Design review of an antibody Fv against an archaeal NifU C-terminal domain protein

The starting design was an antibody Fv that sat on a helical face of an archaeal NIF system FeS cluster assembly NifU C-terminal domain-containing protein, mainly through its heavy chain.

Target sequence: MVDKQVILDSVGPVQAILDAHDGIVNVLDTTDGVIMISLEGGCTGCSATPMTAMQIYYSLMKLEEVNDVIFANGELPAYMRSFIDDKLNIEQE

Starting design: VH: EVQLVESGPALVKPTQTLTLTCSFSGFSLSTSSVIVSWIRQPPGKALEWLALIGKASSSDYITYSSSLKTRLTISKDTSKSQVVLTMTNMDPVDTATYYCARLVLEVEEPSVYFDLWGRGTLVTVSS VL: QPVLTQPPSASGTPGQRVTISCSGSSSIMGSSSISWYQQVPGTAPKLLIYGNNKRPSGVPDRFSGSKSATSASLAISGLQSEDEADYYCAAADDSDEGIYVFGGGTKLTVL

The two are predicted to dock like this:
């Protein structure tokens, strides 16, 4: 089971941007290396969803102990996930 | 040189099915994360996104415009380097120039955009 | 109502600076980067700006982009006659099954 603090530390730069806009990265579950995330855009007119979700997904999927990342509210569009999966495949080869 | 070229009929009768082909050169649909979209533009009007097709780990990923999804089918033929769009039940309001375009995502400085466009093909729907 | 709203027209004289606005909901403006496309009449659109303010290779630096919480702007300095075209802003849409939206376009006339 992956420590939630390790996950939070891995997204620290993104969290700093979100903090400036009252956005929050919530780690809801880490069972079996499947990281469940929700993003909260707290400020009026601020949302960190598709672009931030893409950055978080990319950063977390590089970690050896992470098997998958799921955004609870659908913040990561499937076409972006597909693109990042292919990018990660090329980088690891 | 990387190129996209649209092809299909210039004239379609109402109720017929339109089939458009986007042909590629200079990159591979089978080995890359290339995402291809169809966009249309009625004469004198704005651009309208229609559909995309891209690669998932073991299968293609497909998304349609919510307003047109019941009329659209997108597919690809990697052996021919082609993407095909079909649109059923054509109507005169569907008269437009149809473009195919390559979608790019940037992760580190995140952005989504079309960096490469075909020249477009005009489809007129008329009896 | 269009998701991204642009003025239908803009104009300027050679040498002037012209700006074209693009406004949208706080959701789309906060969650997505803005791109801009130039379309000379009778031709395909061409990418002009991506990532709010970045220029692809071959686009002159007199084209610049910016974004705030409620709007984005394309600026053209040193206006030239060849800049007469339609300009579209666009963004990924995170609010429904549609994944990309274009603004209504702005026709720029060079007087």
């Amino acid at each position: 089971m992956v420590d939630k603090q390790v996950i939070l530390d891995s997204v620290g730069p993104v969290q700093a941007i979100l903090d400036a806009h009252d956005g929050i990265v919530n780690v809801l579950d880490t069972t079996d290396g499947v990281i469940m995330i929700s993003l909260e855009g707290g400020c009026t007119g601020c949302s960190a969803t598709p672009m931030t979700a893409m950055q978080i997904y990319y950063s977390l999927m590089k970690l050896e102990e992470v098997n998958d990342v799921i955004f609870a509210n659908g913040e990561l569009p499937a076409y972006m996930r597909s693109f990042i999966d292919d990018k990660l495949n090329i980088e690891q080869e | 040189e990387v190129q996209l070229v649209e092809s299909g009929p210039a004239l379609v009768k109402p109720t017929q099915t339109l089939t458009l082909t986007c042909s590629f050169s200079g990159f591979s649909l089978s080995t890359s994360s290339v995402i291809v979209s169809w966009i249309r533009q009625p004469p004198g009007k704005a651009l309208e996104w229609l559909a995309l097709i891209g690669k998932a780990s073991s299968s293609d990923y497909i998304t349609y415009s919510s307003s047109l999804k019941t009329r659209l089918t997108i597919s690809k033929d990697t052996s021919k380097s082609q993407v095909v769009l079909t649109m059923t039940n054509m109507d005169p309001v569907d008269t437009a120039t149809y473009y195919c375009a390559r979608l790019v995502l940037e992760v580190e400085e995140p952005s989504v955009y079309f960096d490469l466009w075909g020249r477009g093909t005009l489809v007129t729907v008329s009896s | 109502q269009p998701v991204l709203t642009q003025p239908p027209s803009a104009s300027g004289t050679p040498g002037q600076r012209v700006t074209i606005s693009c406004s949208g909901s706080s959701s789309i403006m906060g969650s997505s980067s803005i791109s801009w496309y130039q379309q000379v009449p009778g031709t395909a659109p061409k990418l002009l700006i991506y990532g709010n303010n970045k220029r692809p290779s071959g686009v002159p630096d007199r084209f610049s982009g910016s974004k705030s919480a409620t709007s984005a702007s394309l600026a053209i300095s040193g206006l030239q006659s060849e800049d007469e075209a339609d300009y579209y802003c666009a963004a990924a849409d995170d609010s429904d099954e549609g994944i990309y939206v274009f603004g209504g376009g702005t026709k720029l006339t060079v007087l």

Binder residues carry H: for the heavy chain or L: for the light chain, target residues have no prefix, and numbering runs sequentially along each chain. All structures and binding outcomes here were computed, not measured.

In CDR-H3, H:Leu105 lay against Met54, Tyr79, Met80 and Phe83, H:Val107 against Met54, Tyr58 and Lys87, and H:Pro110 against Met51 and Gln55. H:Glu108 formed a salt bridge with Lys87, and H:Ser33 hydrogen-bonded to Asp86. H:Leu52, H:Tyr61 and L:Ile99 gathered around Tyr79, while L:Asp94 rested on Pro50. Each mutant was made from the working design, the best so far, and compared with it.

With H:Asp60Asn, predicted binding went up. This CDR-H2 aspartate had made no steady contact, and the asparagine only grazed Ala78 and Tyr79. H:Tyr61 gained Ser82, while H:Leu105 lost Tyr79. Shedding a negative charge near an acidic target may have helped, though the contacts give no clear reason. The mutant became the working design.

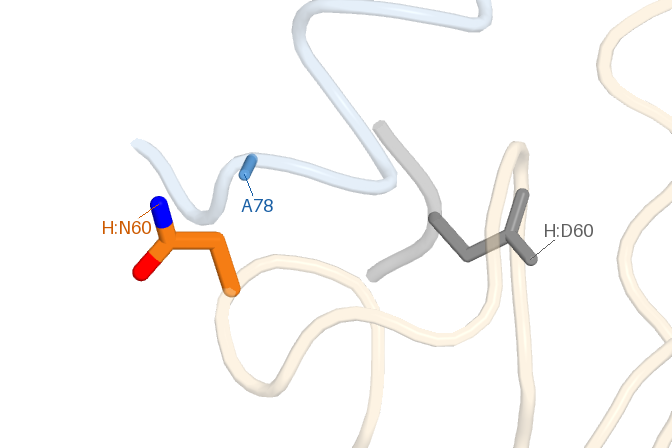
H:Asp60Asn near Ala78, with the old binder laid onto the new pose; close-ups show old side chains in gray, new ones in orange and target residues in blue. The close-ups each come from a single predicted structure, whose polar contacts are dashed; a bond that most other predictions lack is treated as absent in the text.

Incorporating H:Ser33Thr + H:Pro110Leu left predicted affinity about the same. In CDR-H1, threonine traded the hydrogen bond to Asp86 for packing against Ser82 and Asp86, while leucine kept proline's partners, Met51 and Gln55. The pose shifted, adding hydrogen bonds from H:Glu108 to Tyr58 and from L:Asp94 to the Met51 backbone. Gains and losses may have cancelled, and neither mutation was kept.

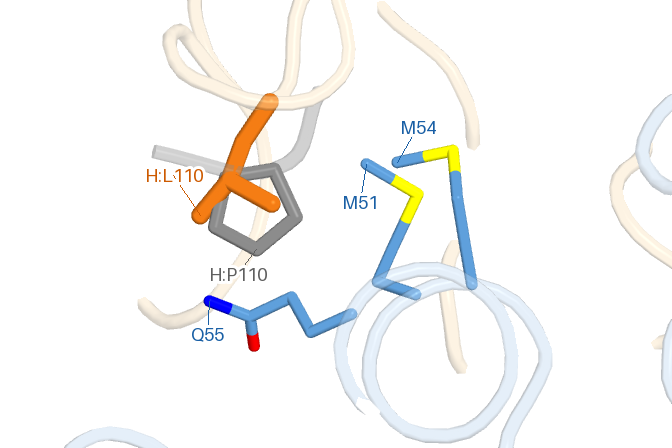
H:Pro110Leu with Met51, Met54 and Gln55.

The H:Ser33Lys + H:Glu106Gln + H:Pro110Val variant was predicted to bind less strongly. The original residues had bonded to Asp86, brushed Met54, and covered Met51 and Gln55, respectively. The mutant could not be placed reliably, so no single mutation could be blamed, and it was dropped.

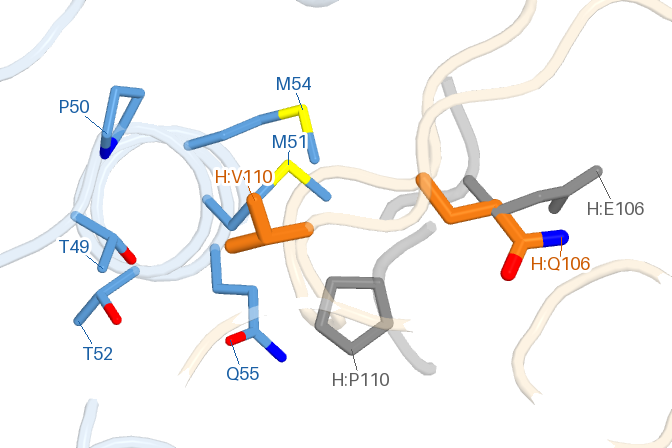
H:Pro110Val and H:Glu106Gln near Met51, Met54 and Gln55, laid onto the earlier design's pose.

On modelling, H:Leu105Ile + L:Asp94Ser seemed to help binding. Isoleucine kept Met54, Met80 and Phe83 and recovered Tyr79. In CDR-L3, serine lay against Pro77 instead of Pro50, and H:Glu108 gained packing and a hydrogen bond with Tyr58. A better hydrophobic fit and the removal of another negative charge were both plausible causes. The pair joined the working design.

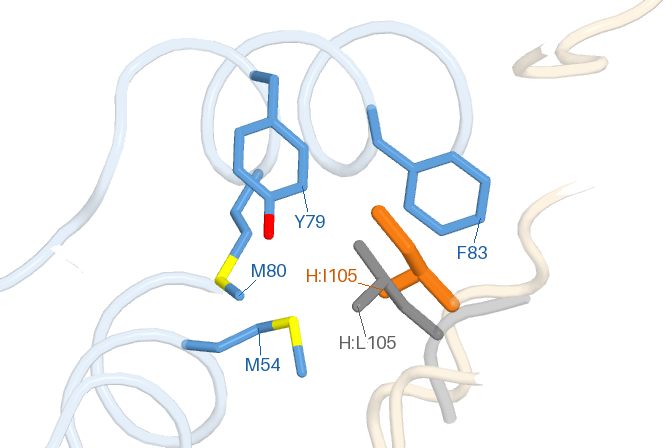
H:Leu105Ile among Met54, Tyr79, Met80 and Phe83.

For H:Ile105Arg, the computed verdict was a large loss. Isoleucine had nestled among methionines and aromatic rings, whereas the arginine mutant found no dependable pose. Burying a long, charged side chain in that nonpolar patch was probably too costly. Isoleucine stayed.

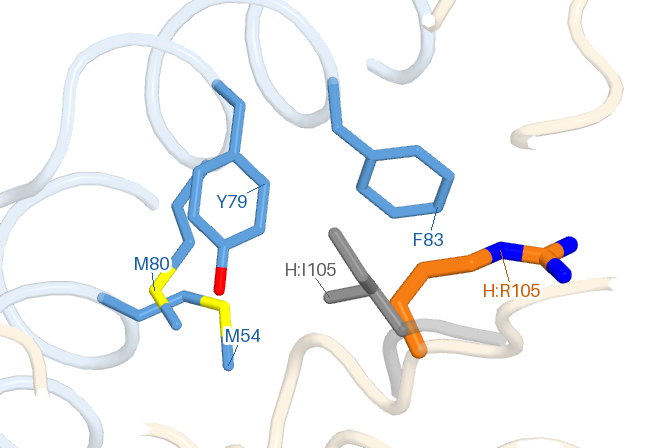
H:Ile105Arg with Met54, Tyr79, Met80 and Phe83, laid onto the earlier design's pose.

With H:Pro110Val + L:Ser31Gln, predicted binding went down. Valine still met Met51 and Gln55. The CDR-L1 serine had only skimmed Met51, but glutamine reached Ala48 and hydrogen-bonded to His21. The pose shifted and the heavy chain picked up further packing, so the contacts did not explain the decline. Both were set aside.

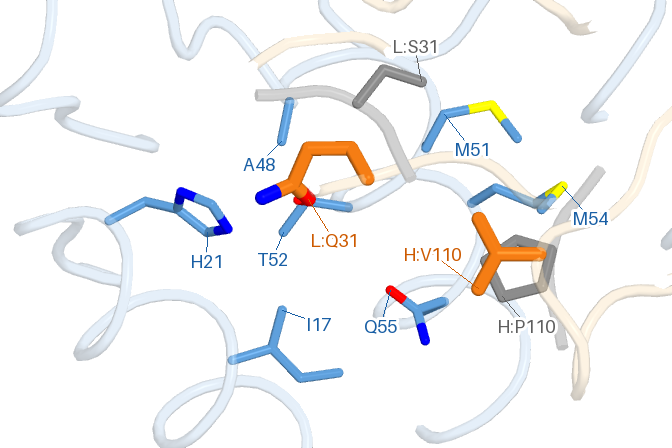
L:Ser31Gln and H:Pro110Val with His21, Ala48, Met51 and Gln55.

Incorporating L:Ile99Leu reduced predicted affinity. Leucine held on to Tyr79 and added Pro77, so lost contact was not the cause. This CDR-L3 site may prefer a side chain that branches close to the backbone, as isoleucine does. The mutation was not adopted.

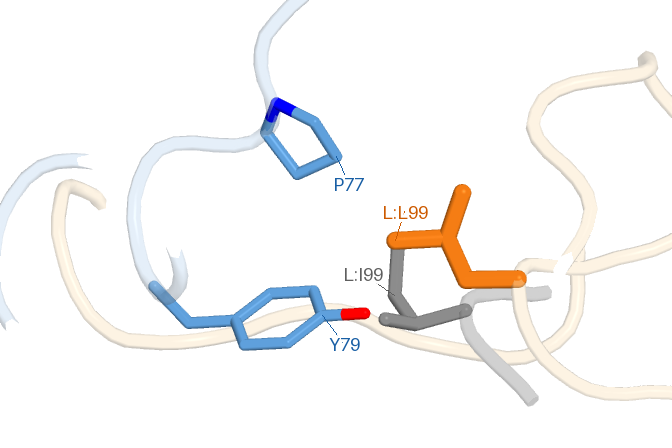
L:Ile99Leu beside Pro77 and Tyr79.

The H:Leu103Val + L:Ser31Met variant was expected to bind far less strongly. The shorter CDR-H3 valine lost leucine's faint touch on Tyr79, while methionine, in place of a serine near Met51, reached Ile17, Leu18 and His21. Both longer residues at L:31 had thus met His21 in poorer mutants, hinting that this direction was unhelpful, though neither was tested alone. The pair was discarded.

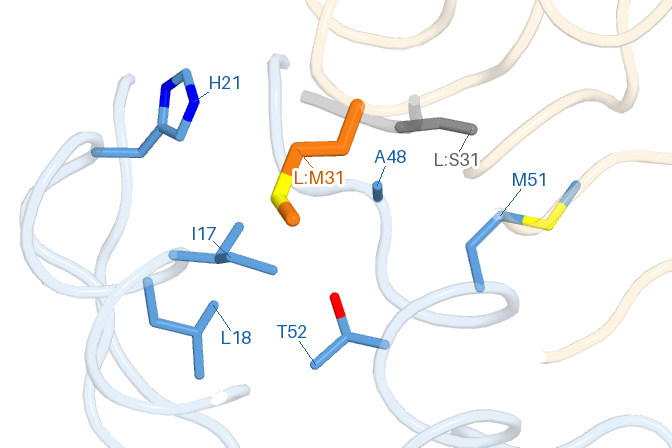
L:Ser31Met with Ile17, Leu18, His21 and Met51.

In the prediction, L:Ser94Thr seemed to hurt binding. Threonine lay against Pro50 rather than Pro77, as the original aspartate had, and H:Glu108 lost its hold on Tyr58. One extra methyl group was apparently enough to change how the loop sat. Serine remained.

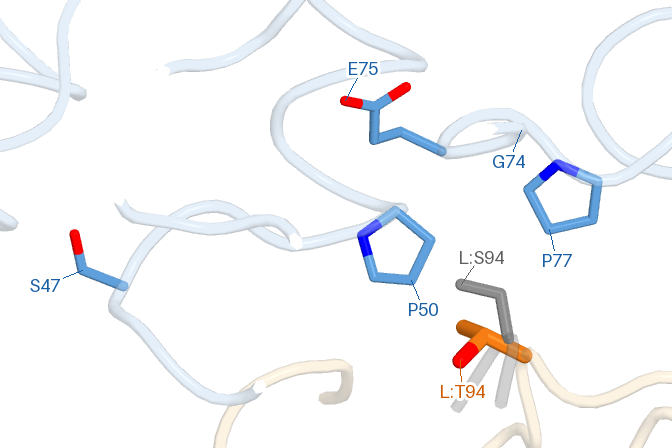
L:Ser94Thr with Pro50 and Pro77.

H:Ala56Phe + H:Pro110Ser + L:Ser94Pro came out as a large predicted loss. A bulky ring replaced an alanine at the edge of Asp86 and Gln92, a polar residue replaced the proline on Met51 and Gln55, and a rigid one replaced the serine on Pro77. No trustworthy pose emerged to separate these effects, and none was carried forward.

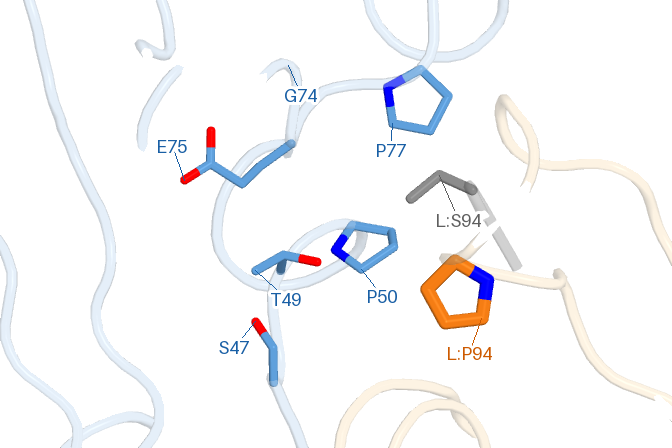
L:Ser94Pro with Pro50, Glu75 and Pro77.

With H:Glu108Leu + L:Ser94Val, predicted binding fell sharply. Leucine retained the backbone hydrogen bond to Gln55 and the packing on Tyr58, but could not hydrogen-bond to that tyrosine. Valine moved from Pro77 to Pro50, like the similarly shaped threonine. Either could have contributed, and new packing of H:Lys55 on Asp86 did not compensate. The working design stood.

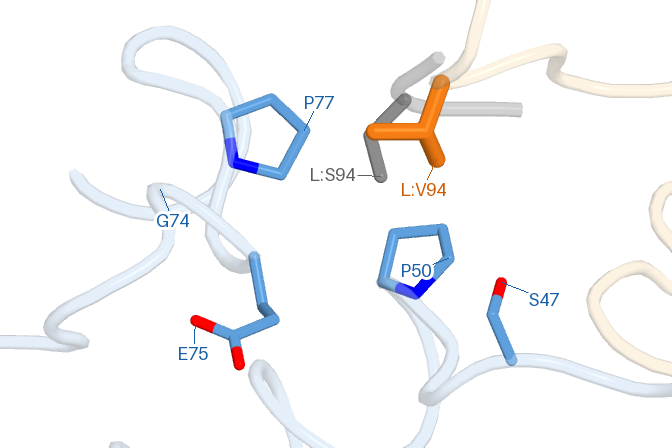
L:Ser94Val with Pro50 and Pro77.

Incorporating H:Ser33Tyr + H:Pro110Ser + L:Ala92Lys lowered expected affinity. Where H:Ser33 had by now only grazed Phe83, tyrosine covered Ser82, Phe83 and Asp86 and bonded to the Tyr79 backbone. H:Ser110 hydrogen-bonded to Gln55 but gave up Met51. Lysine pressed against Met51 and Met80, which the CDR-L3 alanine had merely skirted, and the pose shifted. A charge beside those methionines may have outweighed the added contacts. The mutant was dropped.

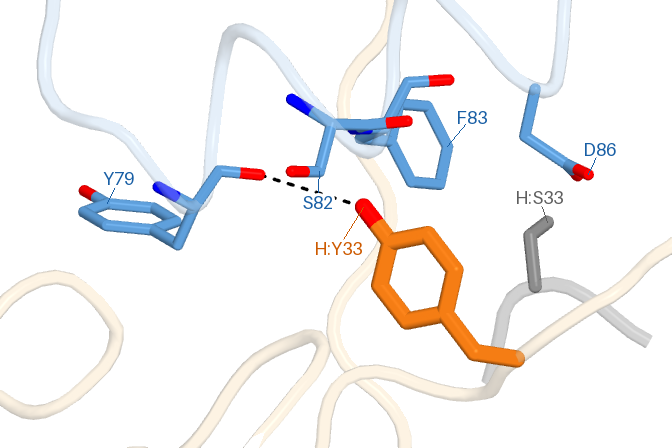
H:Ser33Tyr with Tyr79, Ser82, Phe83 and Asp86.

The H:Leu52Tyr variant was modelled as binding less strongly. Tyrosine preserved this CDR-H2 position's packing on Tyr79 and added a hydrogen bond to its backbone. However, the pose shifted and H:Glu108 parted from Tyr58, suggesting that the larger ring fitted only at a cost elsewhere. Leucine was retained.

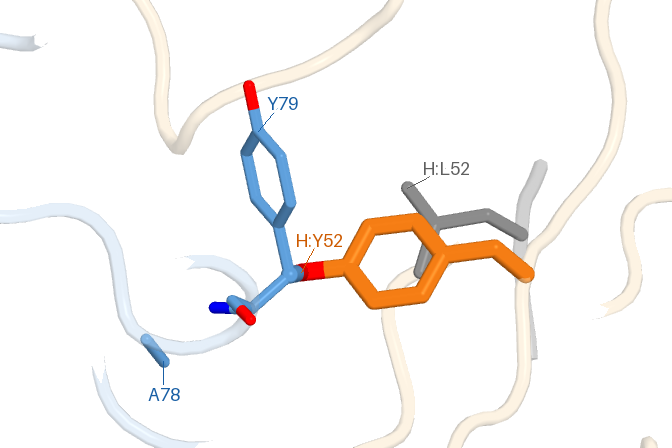
H:Leu52Tyr beside Ala78 and Tyr79.

On modelling, H:Ser57Gly + L:Ile99Arg appeared to weaken binding. Glycine gave up the CDR-H2 serine's hydrogen bond to the Gln92 backbone, and arginine made no steady contact where isoleucine had met Tyr79. In the shifted pose, H:Leu52 also left Tyr79 and H:Glu108 lost its Tyr58 hydrogen bond. Loosening the nonpolar cluster around Tyr79 was one likely cost. Neither mutation was kept.

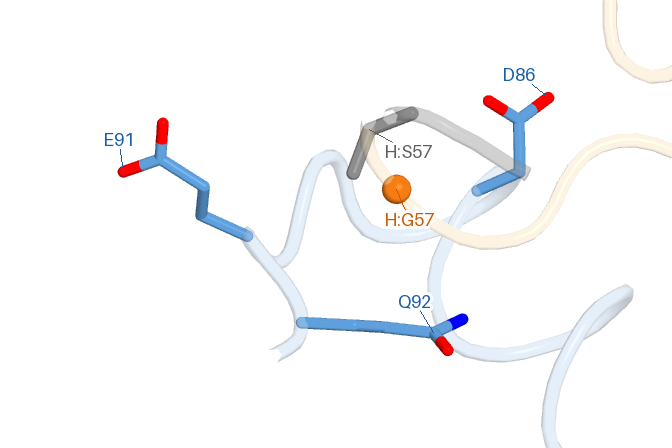
H:Ser57Gly near Asp86, Glu91 and Gln92.

For H:Lys55Ser + L:Ile28Met + L:Ile99Val, the computed verdict was a large gain. Serine, like lysine, only brushed Asp86, and valine kept isoleucine's contact with Tyr79. The visible change was around CDR-L1, where L:Ile28 had lacked a steady partner and methionine now lay against Ser47 and Ala48. Its neighbour L:Ser27 hydrogen-bonded to the backbone of Ser47 and Thr49, and framework residue L:Val3 met Ser47. Engaging this target loop plausibly drove the gain, although the mutations arrived together. All three entered the working design.

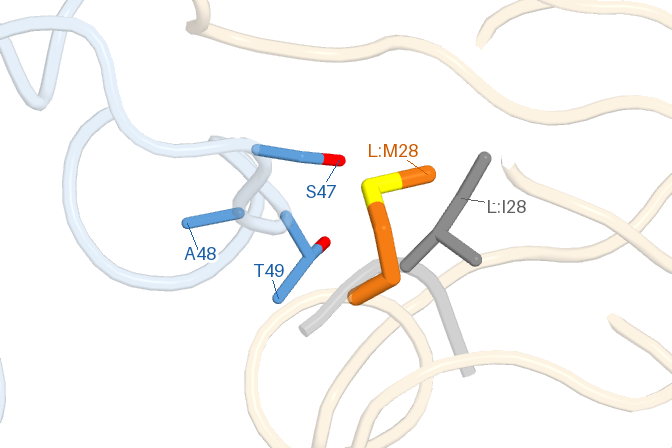
L:Ile28Met with Ser47, Ala48 and Thr49.

With L:Met28Phe, predicted binding dropped. The ring only skimmed the loop that methionine had packed against. L:Ser94 gained Pro50, but L:Val3 lost Ser47, and L:Ser27 lost its backbone bond with Thr49 as L:Ser32 left that residue. A flexible, unbranched side chain probably followed this surface better than a stiff ring. Methionine stayed.

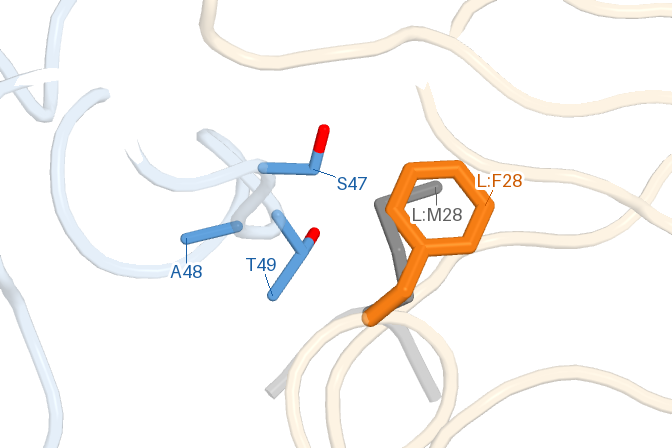
L:Met28Phe with Ser47, Ala48 and Thr49.

Incorporating L:Met28Phe + L:Val99Ala also reduced predicted affinity. Phenylalanine met Ala48 but not Ser47, and alanine still reached Tyr79. H:Asn60 gained a backbone hydrogen bond with Tyr79, but H:Tyr61 lost its packing there, L:Val3 left Ser47 and the H:Glu108 bond to Tyr58 disappeared. Since phenylalanine alone had already done worse, the alanine's share was unclear. The pair was not adopted.

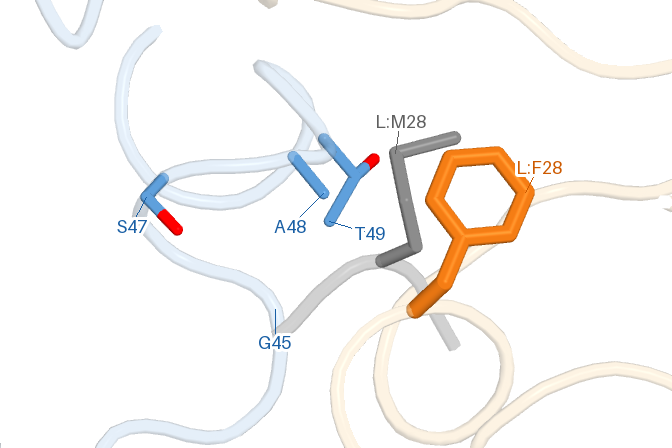
L:Met28Phe with Gly45, Ser47, Ala48 and Thr49.

The best design overall therefore carried H:Lys55Ser + H:Asp60Asn + H:Leu105Ile + L:Ile28Met + L:Asp94Ser + L:Ile99Val. It was predicted to bind far better than the start, with a confidently modelled interface.

Final design: VH: EVQLVESGPALVKPTQTLTLTCSFSGFSLSTSSVIVSWIRQPPGKALEWLALIGSASSSNYITYSSSLKTRLTISKDTSKSQVVLTMTNMDPVDTATYYCARLVIEVEEPSVYFDLWGRGTLVTVSS VL: QPVLTQPPSASGTPGQRVTISCSGSSSMMGSSSISWYQQVPGTAPKLLIYGNNKRPSGVPDRFSGSKSATSASLAISGLQSEDEADYYCAAADSSDEGVYVFGGGTKLTVL

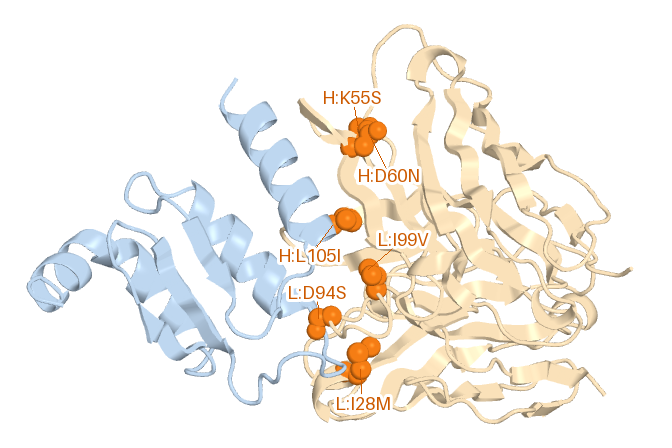
The final complex, with the target in pale blue, the binder in pale orange and side chains that differ from the start as orange spheres.

The predictions favored a binder that covered both the target's hydrophobic helical face and its loop from Cys46 to Thr49. On the helices, they favored aliphatic side chains: H:Ile105 and H:Val107 against Met54 and Phe83, and H:Leu52 and L:Val99 around Tyr79, supported by H:Tyr61. The best design also kept H:Pro110 and H:Val112 on Met51 and a hydrogen-bonding H:Glu108 at Tyr58. At the loop, the predictions favored flexible L:Met28 alongside small polar residues, with L:Ser27, L:Asp93 and L:Ser94 hydrogen-bonding to the exposed backbone.

They disfavored arginine at H:105, aromatic rings at H:52 and L:28, leucine at L:99, and even the small step from serine to threonine at L:94. Longer residues at L:31 and positive charges at L:92 or L:99 remained suspect, having been tried only in combination. Extra contacts alone were a poor guide, since no mutant that shifted the pose improved predicted binding.